# Designing a Minibinder against a DUF4352 Domain-Containing Protein

The target is a DUF4352 domain-containing protein from *Corynebacterium*, and the sequence used here may be a single domain of it. The binder is a minibinder of 91 residues.

Target sequence: MNFRRVWTTAAALALLVLGMQLRDVLPNAADRAAASFDYANSAPIIGDVEDVQVTVAETFNGTASNARWVVVDYQFTQDQEVLLGAEIEAAGGNLYAPENTPGNACELTYPGLRSPCTLVFEMPEDEVEAATLYFYVGNRMGPRVVVQLPETQRQSRVTREAVWL

Starting design: MFRLNPATDENGREFVVLKHVYSSSDRERVERRIRELEAFLDELEELLEDADGYRVGKDRQRYDGSRPFHVLFAAIPKEYLKDVKELARNR

Structure prediction before any mutation:
Amino acid sequence: MNFRRVWTTAAALALLVLGMQLRDVLPNAADRAAASFDYANSAPIIGDVEDVQVTVAETFNGTASNARWVVVDYQFTQDQEVLLGAEIEAAGGNLYAPENTPGNACELTYPGLRSPCTLVFEMPEDEVEAATLYFYVGNRMGPRVVVQLPETQRQSRVTREAVWL
Amino acid sequence: MFRLNPATDENGREFVVLKHVYSSSDRERVERRIRELEAFLDELEELLEDADGYRVGKDRQRYDGSRPFHVLFAAIPKEYLKDVKELARNR
Repeated sequence: MNFRRVWTTAAALALLVLGMQLRDVLPNAADRAAASFDYANSAPIIGDVEDVQVTVAETFNGTASNARWVVVDYQFTQDQEVLLGAEIEAAGGNLYAPENTPGNACELTYPGLRSPCTLVFEMPEDEVEAATLYFYVGNRMGPRVVVQLPETQRQSRVTREAVWL
Repeated sequence: MFRLNPATDENGREFVVLKHVYSSSDRERVERRIRELEAFLDELEELLEDADGYRVGKDRQRYDGSRPFHVLFAAIPKEYLKDVKELARNR
């Protein structure tokens, strides 16, 4: 009934074991493991981040926060059409993800063109000082863009509206 | 129907990026929407026939799962935006 399947399974296991042994003796195989690289402001695959401005606000689109709204505006020149993620790392190591907002235009970019973008974070105001903004490919494999946040501006209310055709 | 974002190229020429995403569990509605978007794309390309530098992106993308979806995105020179708005008004 399953003689072929048994033989096939045994062959597959033998090839796996052989491959593992060859990997151990091949020079530089383990030394060539892919690593993420950090790039200041611009990285391959991701693109270029310019003209960063950071605003701390009490309300964003009419909604108050228990902490503060941290609104990051920037100019983005997209390199490739890939899924991107972003996060802020505070100096103490806390990580903050951007909020999903209706006015976020960063998904509306075209490779090779420079567009305005906005990310919004909910985080304690005192953690924004000396914080770092990272952009990464969605599977977290590959390069990262590293952005040092400039001095914050303060506004009581911030809105970002989606524009429709 | 379409979200917009301004854009510029390396020489400072102004564009508008437009994007439309449509998804439905009703296959017939998706297929009808695809045909409407393809007709719109044909009219857009005809409108922009003499436009230098316009770009039209992928107009179809399949995501995993049982729901087909359709994505149209384009970067058009800003000077054509009024004409594109008129074209889209009848959709």

## The site and the starting interface

Every structure here was modelled, and every verdict on binding is a prediction drawn from a computed view of the interface; nothing was measured.

The starting binder met the target largely through its strands. On the target's side, three regions mattered. The first was the end of the chain, Ala162 to Leu165, which is mostly greasy and includes the aromatic Trp164. The second was the loop from Pro102 to Leu113, which offers exposed backbone, the acidic Glu107, and a hydrophobic patch around Leu108, Tyr110 and Leu113. The third was the short stretch Arg114 to Pro116.

The binder's strand 1 ran along the site. Its Leu4 paired backbone to backbone with target Val163 and rested against Val163, Trp164 and Leu165, while its Thr8 paired in the same way with target Arg114. Binder Arg3 reached the backbone of the 102–104 loop and formed a salt bridge with Glu107. From strand 4, binder Phe73 and Ala75 lay against target Tyr110.

Each candidate below was built from the baseline, meaning the best design so far, and was compared with it.

## Arg55His

The first candidate carried one change, on strand 3 of the binder. It was predicted to be harmless, and the starting design remained the baseline. Arg55 had lain against target Tyr110 and Leu113; His55 kept Tyr110 but lost Leu113. Both side chains can rest against an aromatic ring, which may be why the swap cost so little.

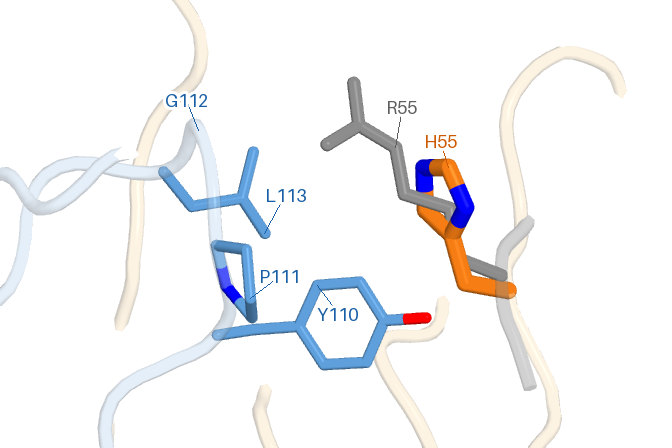
Close-up of Arg55His, with the old side chain in gray, the new one in orange, and target residues Tyr110, Pro111, Gly112 and Leu113 in blue. Here and below, any dashes link polar atoms that lie close in one sampled model; a bond that most other predictions lack is treated as absent in the text.

## Arg3Tyr

This change sat near the start of strand 1. The prediction was again harmless, so the baseline did not move. Arg3 had bonded to the backbone of target Pro102 and Asn104, paired with the acidic Glu107, and touched Leu108 and Trp164. Tyr3 gave up the charge and those polar links, kept Trp164, and added Ala162. Nearby, binder Lys19 picked up bonds to the backbone of Ala105 and Leu108, while Asn5 lost its contacts with Leu108 and its bond to Pro116. An aromatic ring beside Trp164 may have made up for the lost charge pairing.

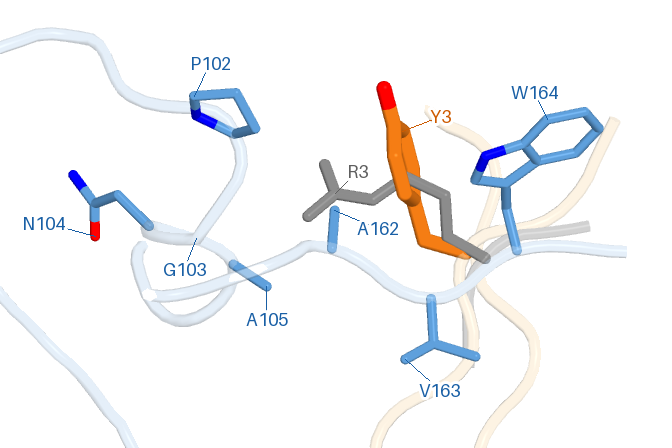
Close-up of Arg3Tyr, with target residues Pro102, Gly103, Asn104, Ala105, Ala162, Val163 and Trp164.

## Ser23Phe with Gly57Ile

Two changes came together here, one on strand 2 and one on strand 3. The pair was predicted to be helpful, and the design carrying both became the new baseline. Ser23 had made no steady contact with the target, whereas Phe23 settled against target Leu83. Gly57, which has no side chain, had only grazed Tyr110; Ile57 covered it properly. Arg3 also shifted, gaining Ala105 and Ala162 and losing Leu108. The likely reason is added greasy surface facing greasy target residues, though the two changes were never separated and neither can claim the credit.

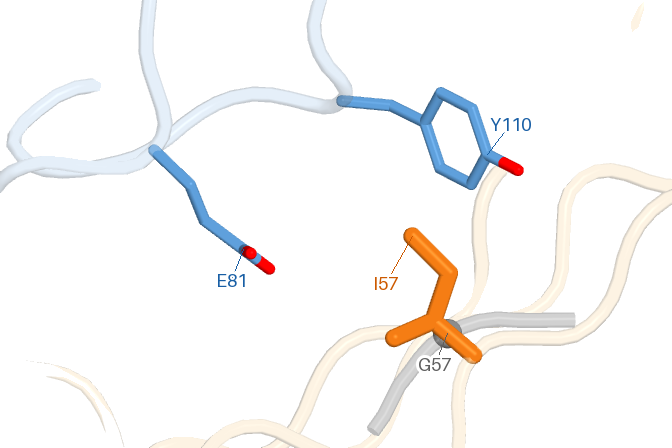
Close-up of Gly57Ile, with target residues Glu81 and Tyr110.

## Phe73Leu

On strand 4, a ring was exchanged for a smaller, branched side chain. This change was predicted to be harmless, and the baseline was kept. In the baseline, Phe73 touched target Leu108, Thr109 and Tyr110. Leu73 held on to Leu108 and Tyr110 but let go of Thr109. Since leucine is also hydrophobic, it probably preserved most of what this spot needed.

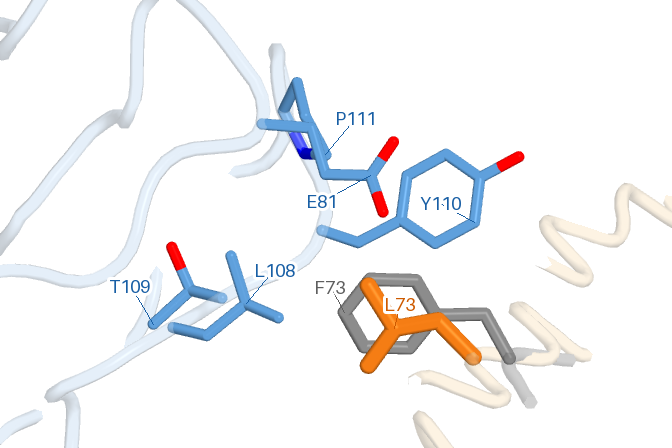
Close-up of Phe73Leu, with target residues Glu81, Leu108, Thr109, Tyr110 and Pro111.

## Val17Ala

This was a trimming change on strand 2. Its predicted effect was neutral, and the baseline stood. Val17 had touched target Tyr110, and Ala17 was too short to keep a steady contact. Elsewhere, binder Lys19 gained contact with Leu108 and Ser66 with Asn139. Tyr110 still had several other binder side chains against it, so losing one small neighbor may have mattered little.

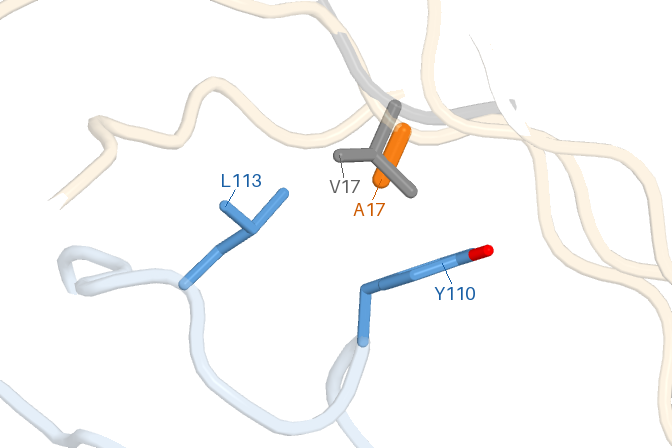
Close-up of Val17Ala, with target residues Tyr110 and Leu113.

## Leu4Phe with Phe73Tyr

One change fell on strand 1 and the other on strand 4. Together they were predicted to be harmful, and the baseline was retained. Phe4 reproduced the contacts of Leu4, including the backbone pairing with target Val163. Tyr73 kept Tyr110 but traded Leu108 and Thr109 for Glu81 and Pro111. Arg3 swapped its bonds to the backbone of Pro102 and Gly103 for a salt bridge with Glu107. The visible disturbance was greater around position 73, where tyrosine's added polarity may have suited the greasy surroundings less well, but the pair leaves the cause open.

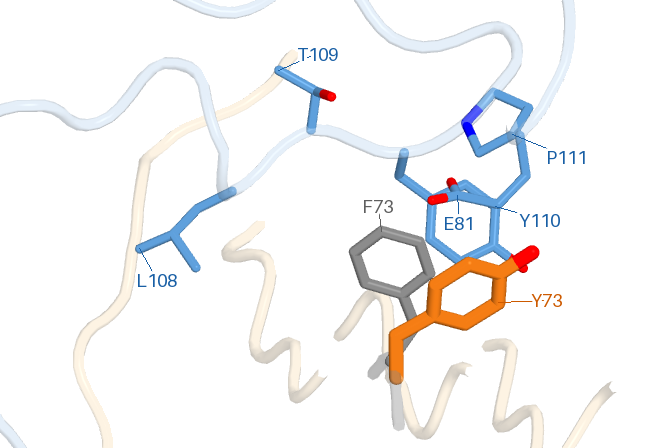
Close-up of Phe73Tyr, with target residues Glu81, Leu108, Thr109, Tyr110 and Pro111.

## Thr8Glu with Val84Trp

These changes sat on strand 1 and helix 2. The combination was predicted to be strongly harmful, and it was not carried forward. Judged locally, both looked attractive: Glu8 kept its backbone pairing with target Arg114 and added a salt bridge to it, and Trp84 gained a contact with Leu165 that Val84 had hardly made. Yet the whole binder shifted on the target, and Leu4 lost Trp164 while Leu18 lost Leu165. The large tryptophan may have forced that movement, but the pair cannot show which change was responsible.

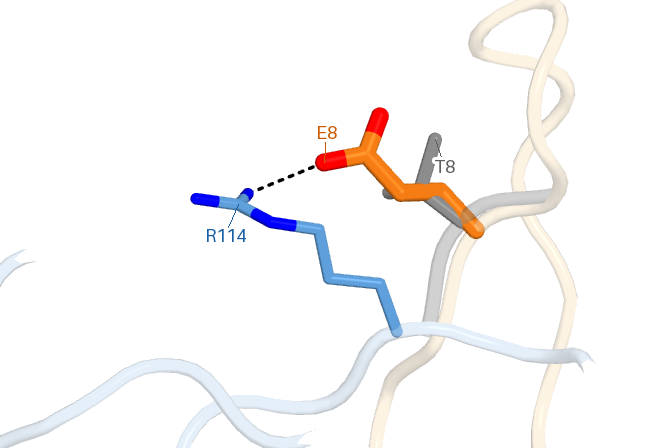
Close-up of Thr8Glu, with target residue Arg114.

## Ala7Gln

A small residue on strand 1 became a long, polar one. On its own, this change was predicted to be strongly harmful, and the baseline was unchanged. Ala7 had sat against target Leu113. Gln7 kept that contact, added Arg114 and Ser115, and bonded to the backbone of Tyr110. The cost appeared next door: binder Pro6 lost Pro116, and Lys19 lost its bonds to the backbone of Ala105 and Leu108. The extra bulk probably disturbed a snug fit, and the new bond did not compensate.

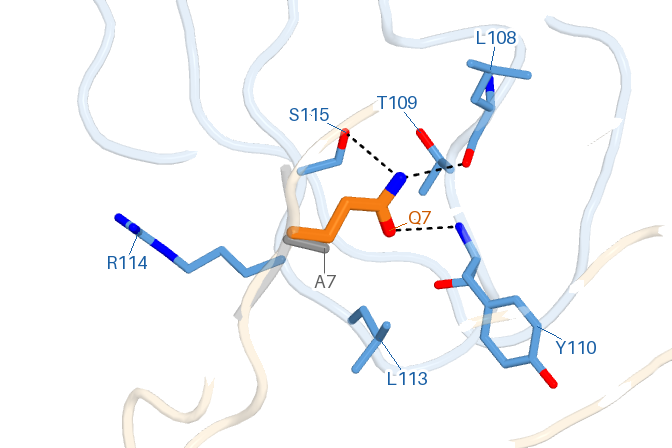
Close-up of Ala7Gln, with target residues Leu108, Thr109, Tyr110, Leu113, Arg114 and Ser115.

## Leu4Met

Position 4 came up again, this time alone. Methionine was predicted to be harmless there, and the baseline held. Met4 kept everything Leu4 had: the backbone pairing with target Val163 and the contacts with Val163, Trp164 and Leu165. The two side chains are similar in size and both hydrophobic, which fits the lack of change.

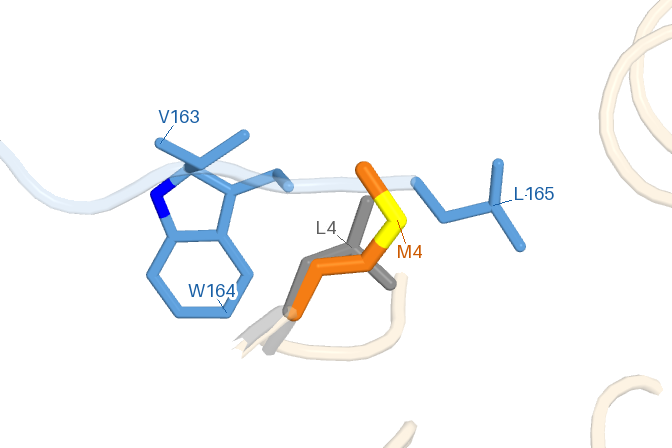
Close-up of Leu4Met, with target residues Val163, Trp164 and Leu165.

## Pro6Leu with Phe69Thr

This candidate altered strand 1 and strand 4 at once. It was predicted to be strongly harmful, leaving the baseline in place. Pro6 had rested against target Pro116; Leu6 lost that contact, though its backbone bonded to Ser115. Phe69 had covered target Val82 and Leu83, and Thr69 reached neither steadily. Replacing a large aromatic with a small, partly polar side chain plausibly uncovered that greasy patch, but the share owed to each change is unknown.

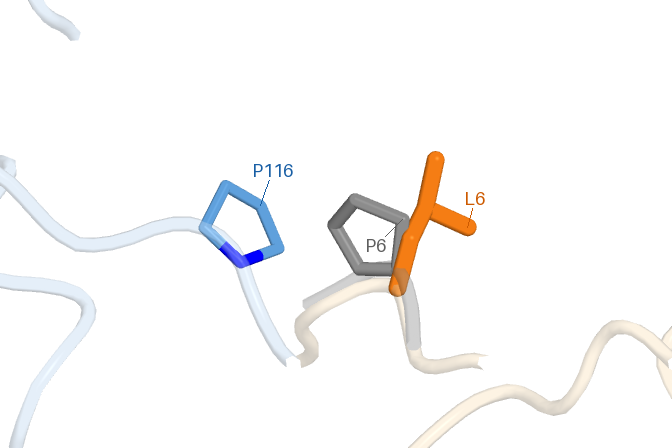
Close-up of Pro6Leu, with target residue Pro116.

## Asp64Pro

This change lay in a loop between strands 3 and 4. It was predicted to be helpful, and the design carrying it became the new baseline. The contacts do not explain why. Asp64 had only brushed target Asn139, and Pro64 did no more. The one gain was a contact between binder Phe69 and target Leu108. Proline removes a negative charge and stiffens a chain, and either effect might have helped, but neither was tested.

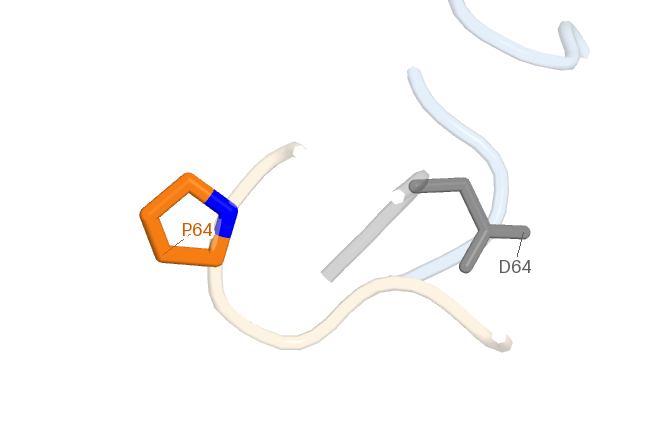
Close-up of Asp64Pro, with the old binder laid onto the new pose and no target residue close enough to be drawn.

## Leu72Phe

On strand 4, a leucine became a larger aromatic. The change was predicted to be harmful, and the baseline was not replaced. Neither Leu72 nor Phe72 held a steady contact with the target. The surrounding shifts even looked mild or favorable: Lys85 gained Leu165, and Asp59 no longer sat near the like-charged Glu81. The problem may therefore lie inside the binder, where a bulkier ring could fit poorly.

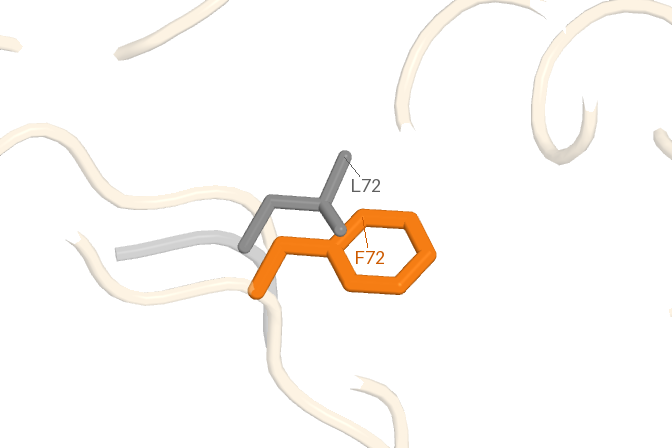
Close-up of Leu72Phe, with no target residue close enough to be drawn.

## Phe73Met

Position 73 was revisited with a flexible hydrophobic side chain. The prediction was harmless, and the baseline carried on. Met73 matched Phe73 in touching target Leu108, Thr109 and Tyr110, although neighboring Phe69 lost Leu108. As with leucine, greasy character seemed to be enough here without a ring.

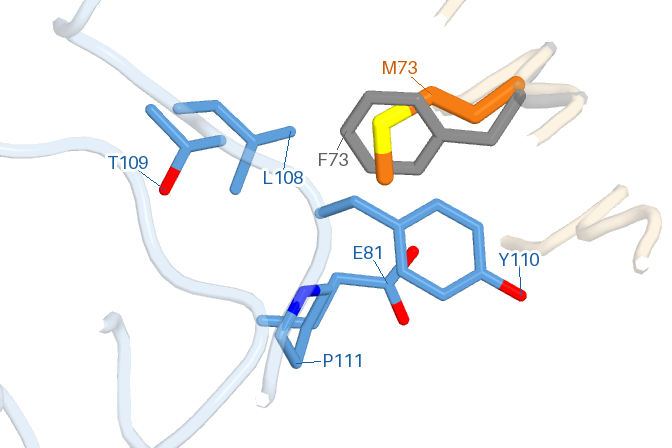
Close-up of Phe73Met, with target residues Glu81, Leu108, Thr109, Tyr110 and Pro111.

## Phe69Trp

Here one aromatic replaced another on strand 4. The larger ring system was predicted to be harmful, and the baseline stayed. Trp69 kept target Val82, Leu83 and Leu108 and added Glu81, while binder Gln61 lost its own contact with Glu81. More contact did not bring a better prediction. Tryptophan's size may have crowded its neighbors.

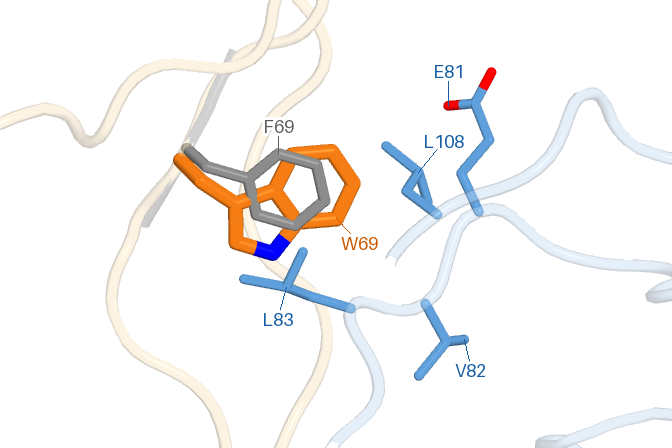
Close-up of Phe69Trp, with target residues Glu81, Val82, Leu83 and Leu108.

## Val56Thr with Ser66Gly

One change was on strand 3, the other in the loop before strand 4. The pair was predicted to be strongly harmful, and the baseline was kept. Thr56 formed a bond through its backbone to target Tyr110, where Val56 had been only nearby. Gly66 lost the faint approach Ser66 had made to Asn139. Farther off, Phe23 lost Leu83, Gln61 lost Glu81 and Tyr63 lost Val82. Those losses fit a weaker predicted interface, but they do not reveal which change caused them.

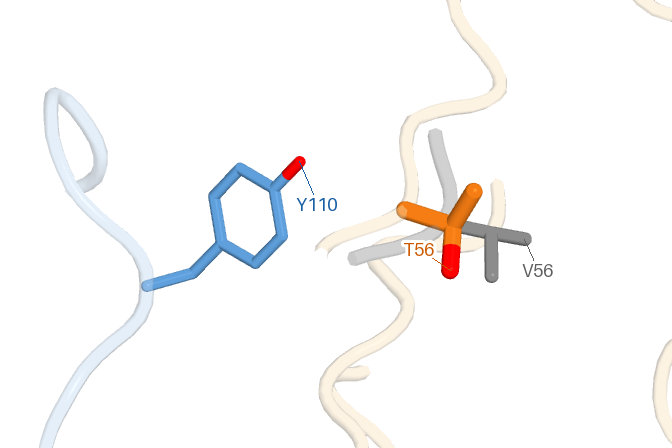
Close-up of Val56Thr, with target residue Tyr110.

## Gln61Lys with Phe73Met

This candidate joined a new charge on strand 3 to a methionine already seen on strand 4. The result was predicted to be harmless, and the baseline remained. Lys61 stayed against target Glu81 and added a bond to its backbone. Met73 again kept the contacts of Phe73, and Phe69 again lost Leu108. A positive charge beside an acidic residue is reasonable chemistry, yet it brought no predicted gain.

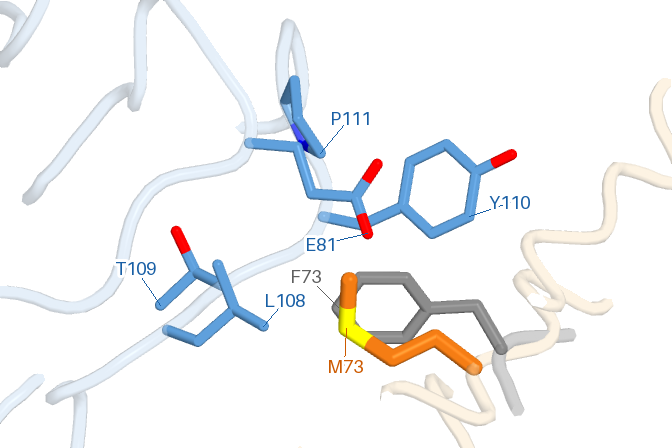
Close-up of Phe73Met in the candidate that also carried Gln61Lys, with target residues Glu81, Leu108, Thr109, Tyr110 and Pro111.

## Phe40Met

This single change was on helix 1. It was predicted to be strongly harmful, so the baseline was left as it was. Phe40 had rested against target Leu165, and Met40 made no steady contact. Lys85 moved onto Leu165, but Lys19 lost its salt bridge with Glu107, Phe23 lost Leu83 and Gln61 lost Glu81. The broad aromatic face of phenylalanine was probably doing something here that methionine could not.

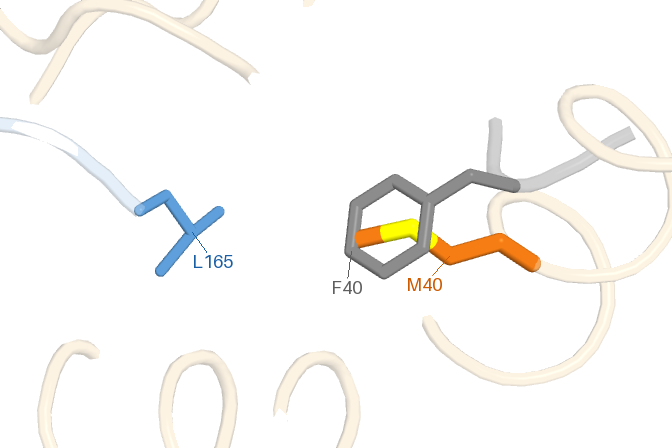
Close-up of Phe40Met, with target residue Leu165.

## Leu4Phe with Ala75Leu

Phenylalanine returned at position 4, now beside a larger residue on strand 4. The pair was predicted to be strongly harmful and was not adopted. The binder shifted on the target. Phe4 lost its backbone pairing and hardly met Val163, while Leu75 left Tyr110 for Leu113. Arg3 gave up Pro102, Ala105 and Ala162 for Glu107. Added bulk at one or both positions may have pushed the binder out of place, but the two were not separated.

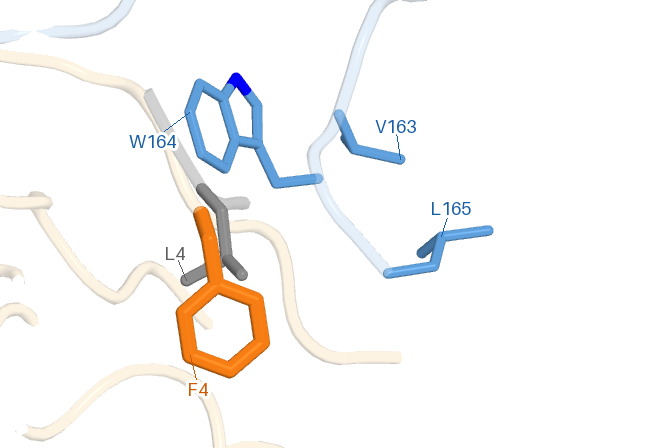
Close-up of Leu4Phe, with target residues Val163, Trp164 and Leu165.

## The final design

The best design was the baseline set by Asp64Pro, which also carried Ser23Phe and Gly57Ile. Against the starting design, its changes taken together were predicted to be strongly helpful.

Final design: MFRLNPATDENGREFVVLKHVYFSSDRERVERRIRELEAFLDELEELLEDADGYRVIKDRQRYPGSRPFHVLFAAIPKEYLKDVKELARNR

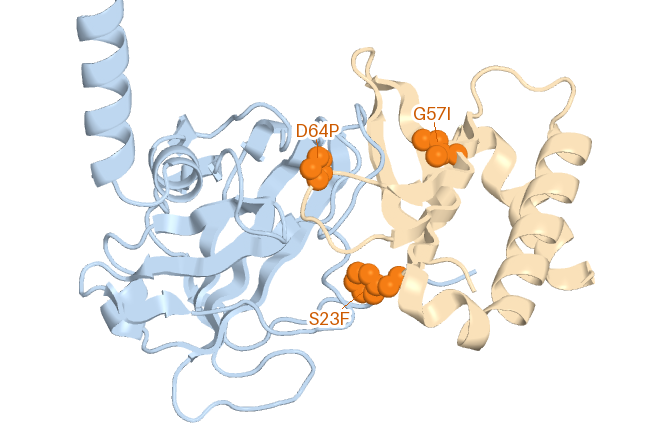
The whole final complex, with the target in pale blue, the binder in pale orange, and the side chains that differ from the start shown as orange spheres.

## What this target wants from a binder

The predictions favor a mostly hydrophobic surface with a few well-placed polar links. Around target Tyr110 and Leu108, position 73 accepted phenylalanine, leucine or methionine; tyrosine appeared only in a harmful pair. Isoleucine at 57 covered Tyr110 in a helpful pair, and position 17 tolerated trimming to alanine.

Against the chain end, Val163 to Leu165, the predictions favor leucine or methionine at position 4. Phenylalanine there appeared only in harmful pairs, so its own effect is unsettled. Position 40 favored phenylalanine clearly over methionine. Over Val82 and Leu83, position 69 favored phenylalanine over tryptophan, and threonine failed to hold the patch in a harmful pair. Phenylalanine at 23 reached Leu83 as part of the helpful pair.

Polar and charged contacts looked more negotiable. Position 3 accepted arginine or tyrosine, position 55 arginine or histidine, and lysine at 61 made no difference alongside methionine at 73. Lys19, never altered, linked to the loop backbone and to Glu107 in the final model.

The predictions advise against bulk in tight places. Position 7 favored alanine over glutamine, and position 72 favored leucine over phenylalanine despite having no steady contact with the target. Proline at 64 was favored for reasons the contacts do not show. The pairs at 8 and 84, and at 56 and 66, are best left alone until their members are tested separately. The broadest lesson is that a new bond or a larger contact did not guarantee a better prediction: it also had to leave the neighboring contacts and the binder's position intact.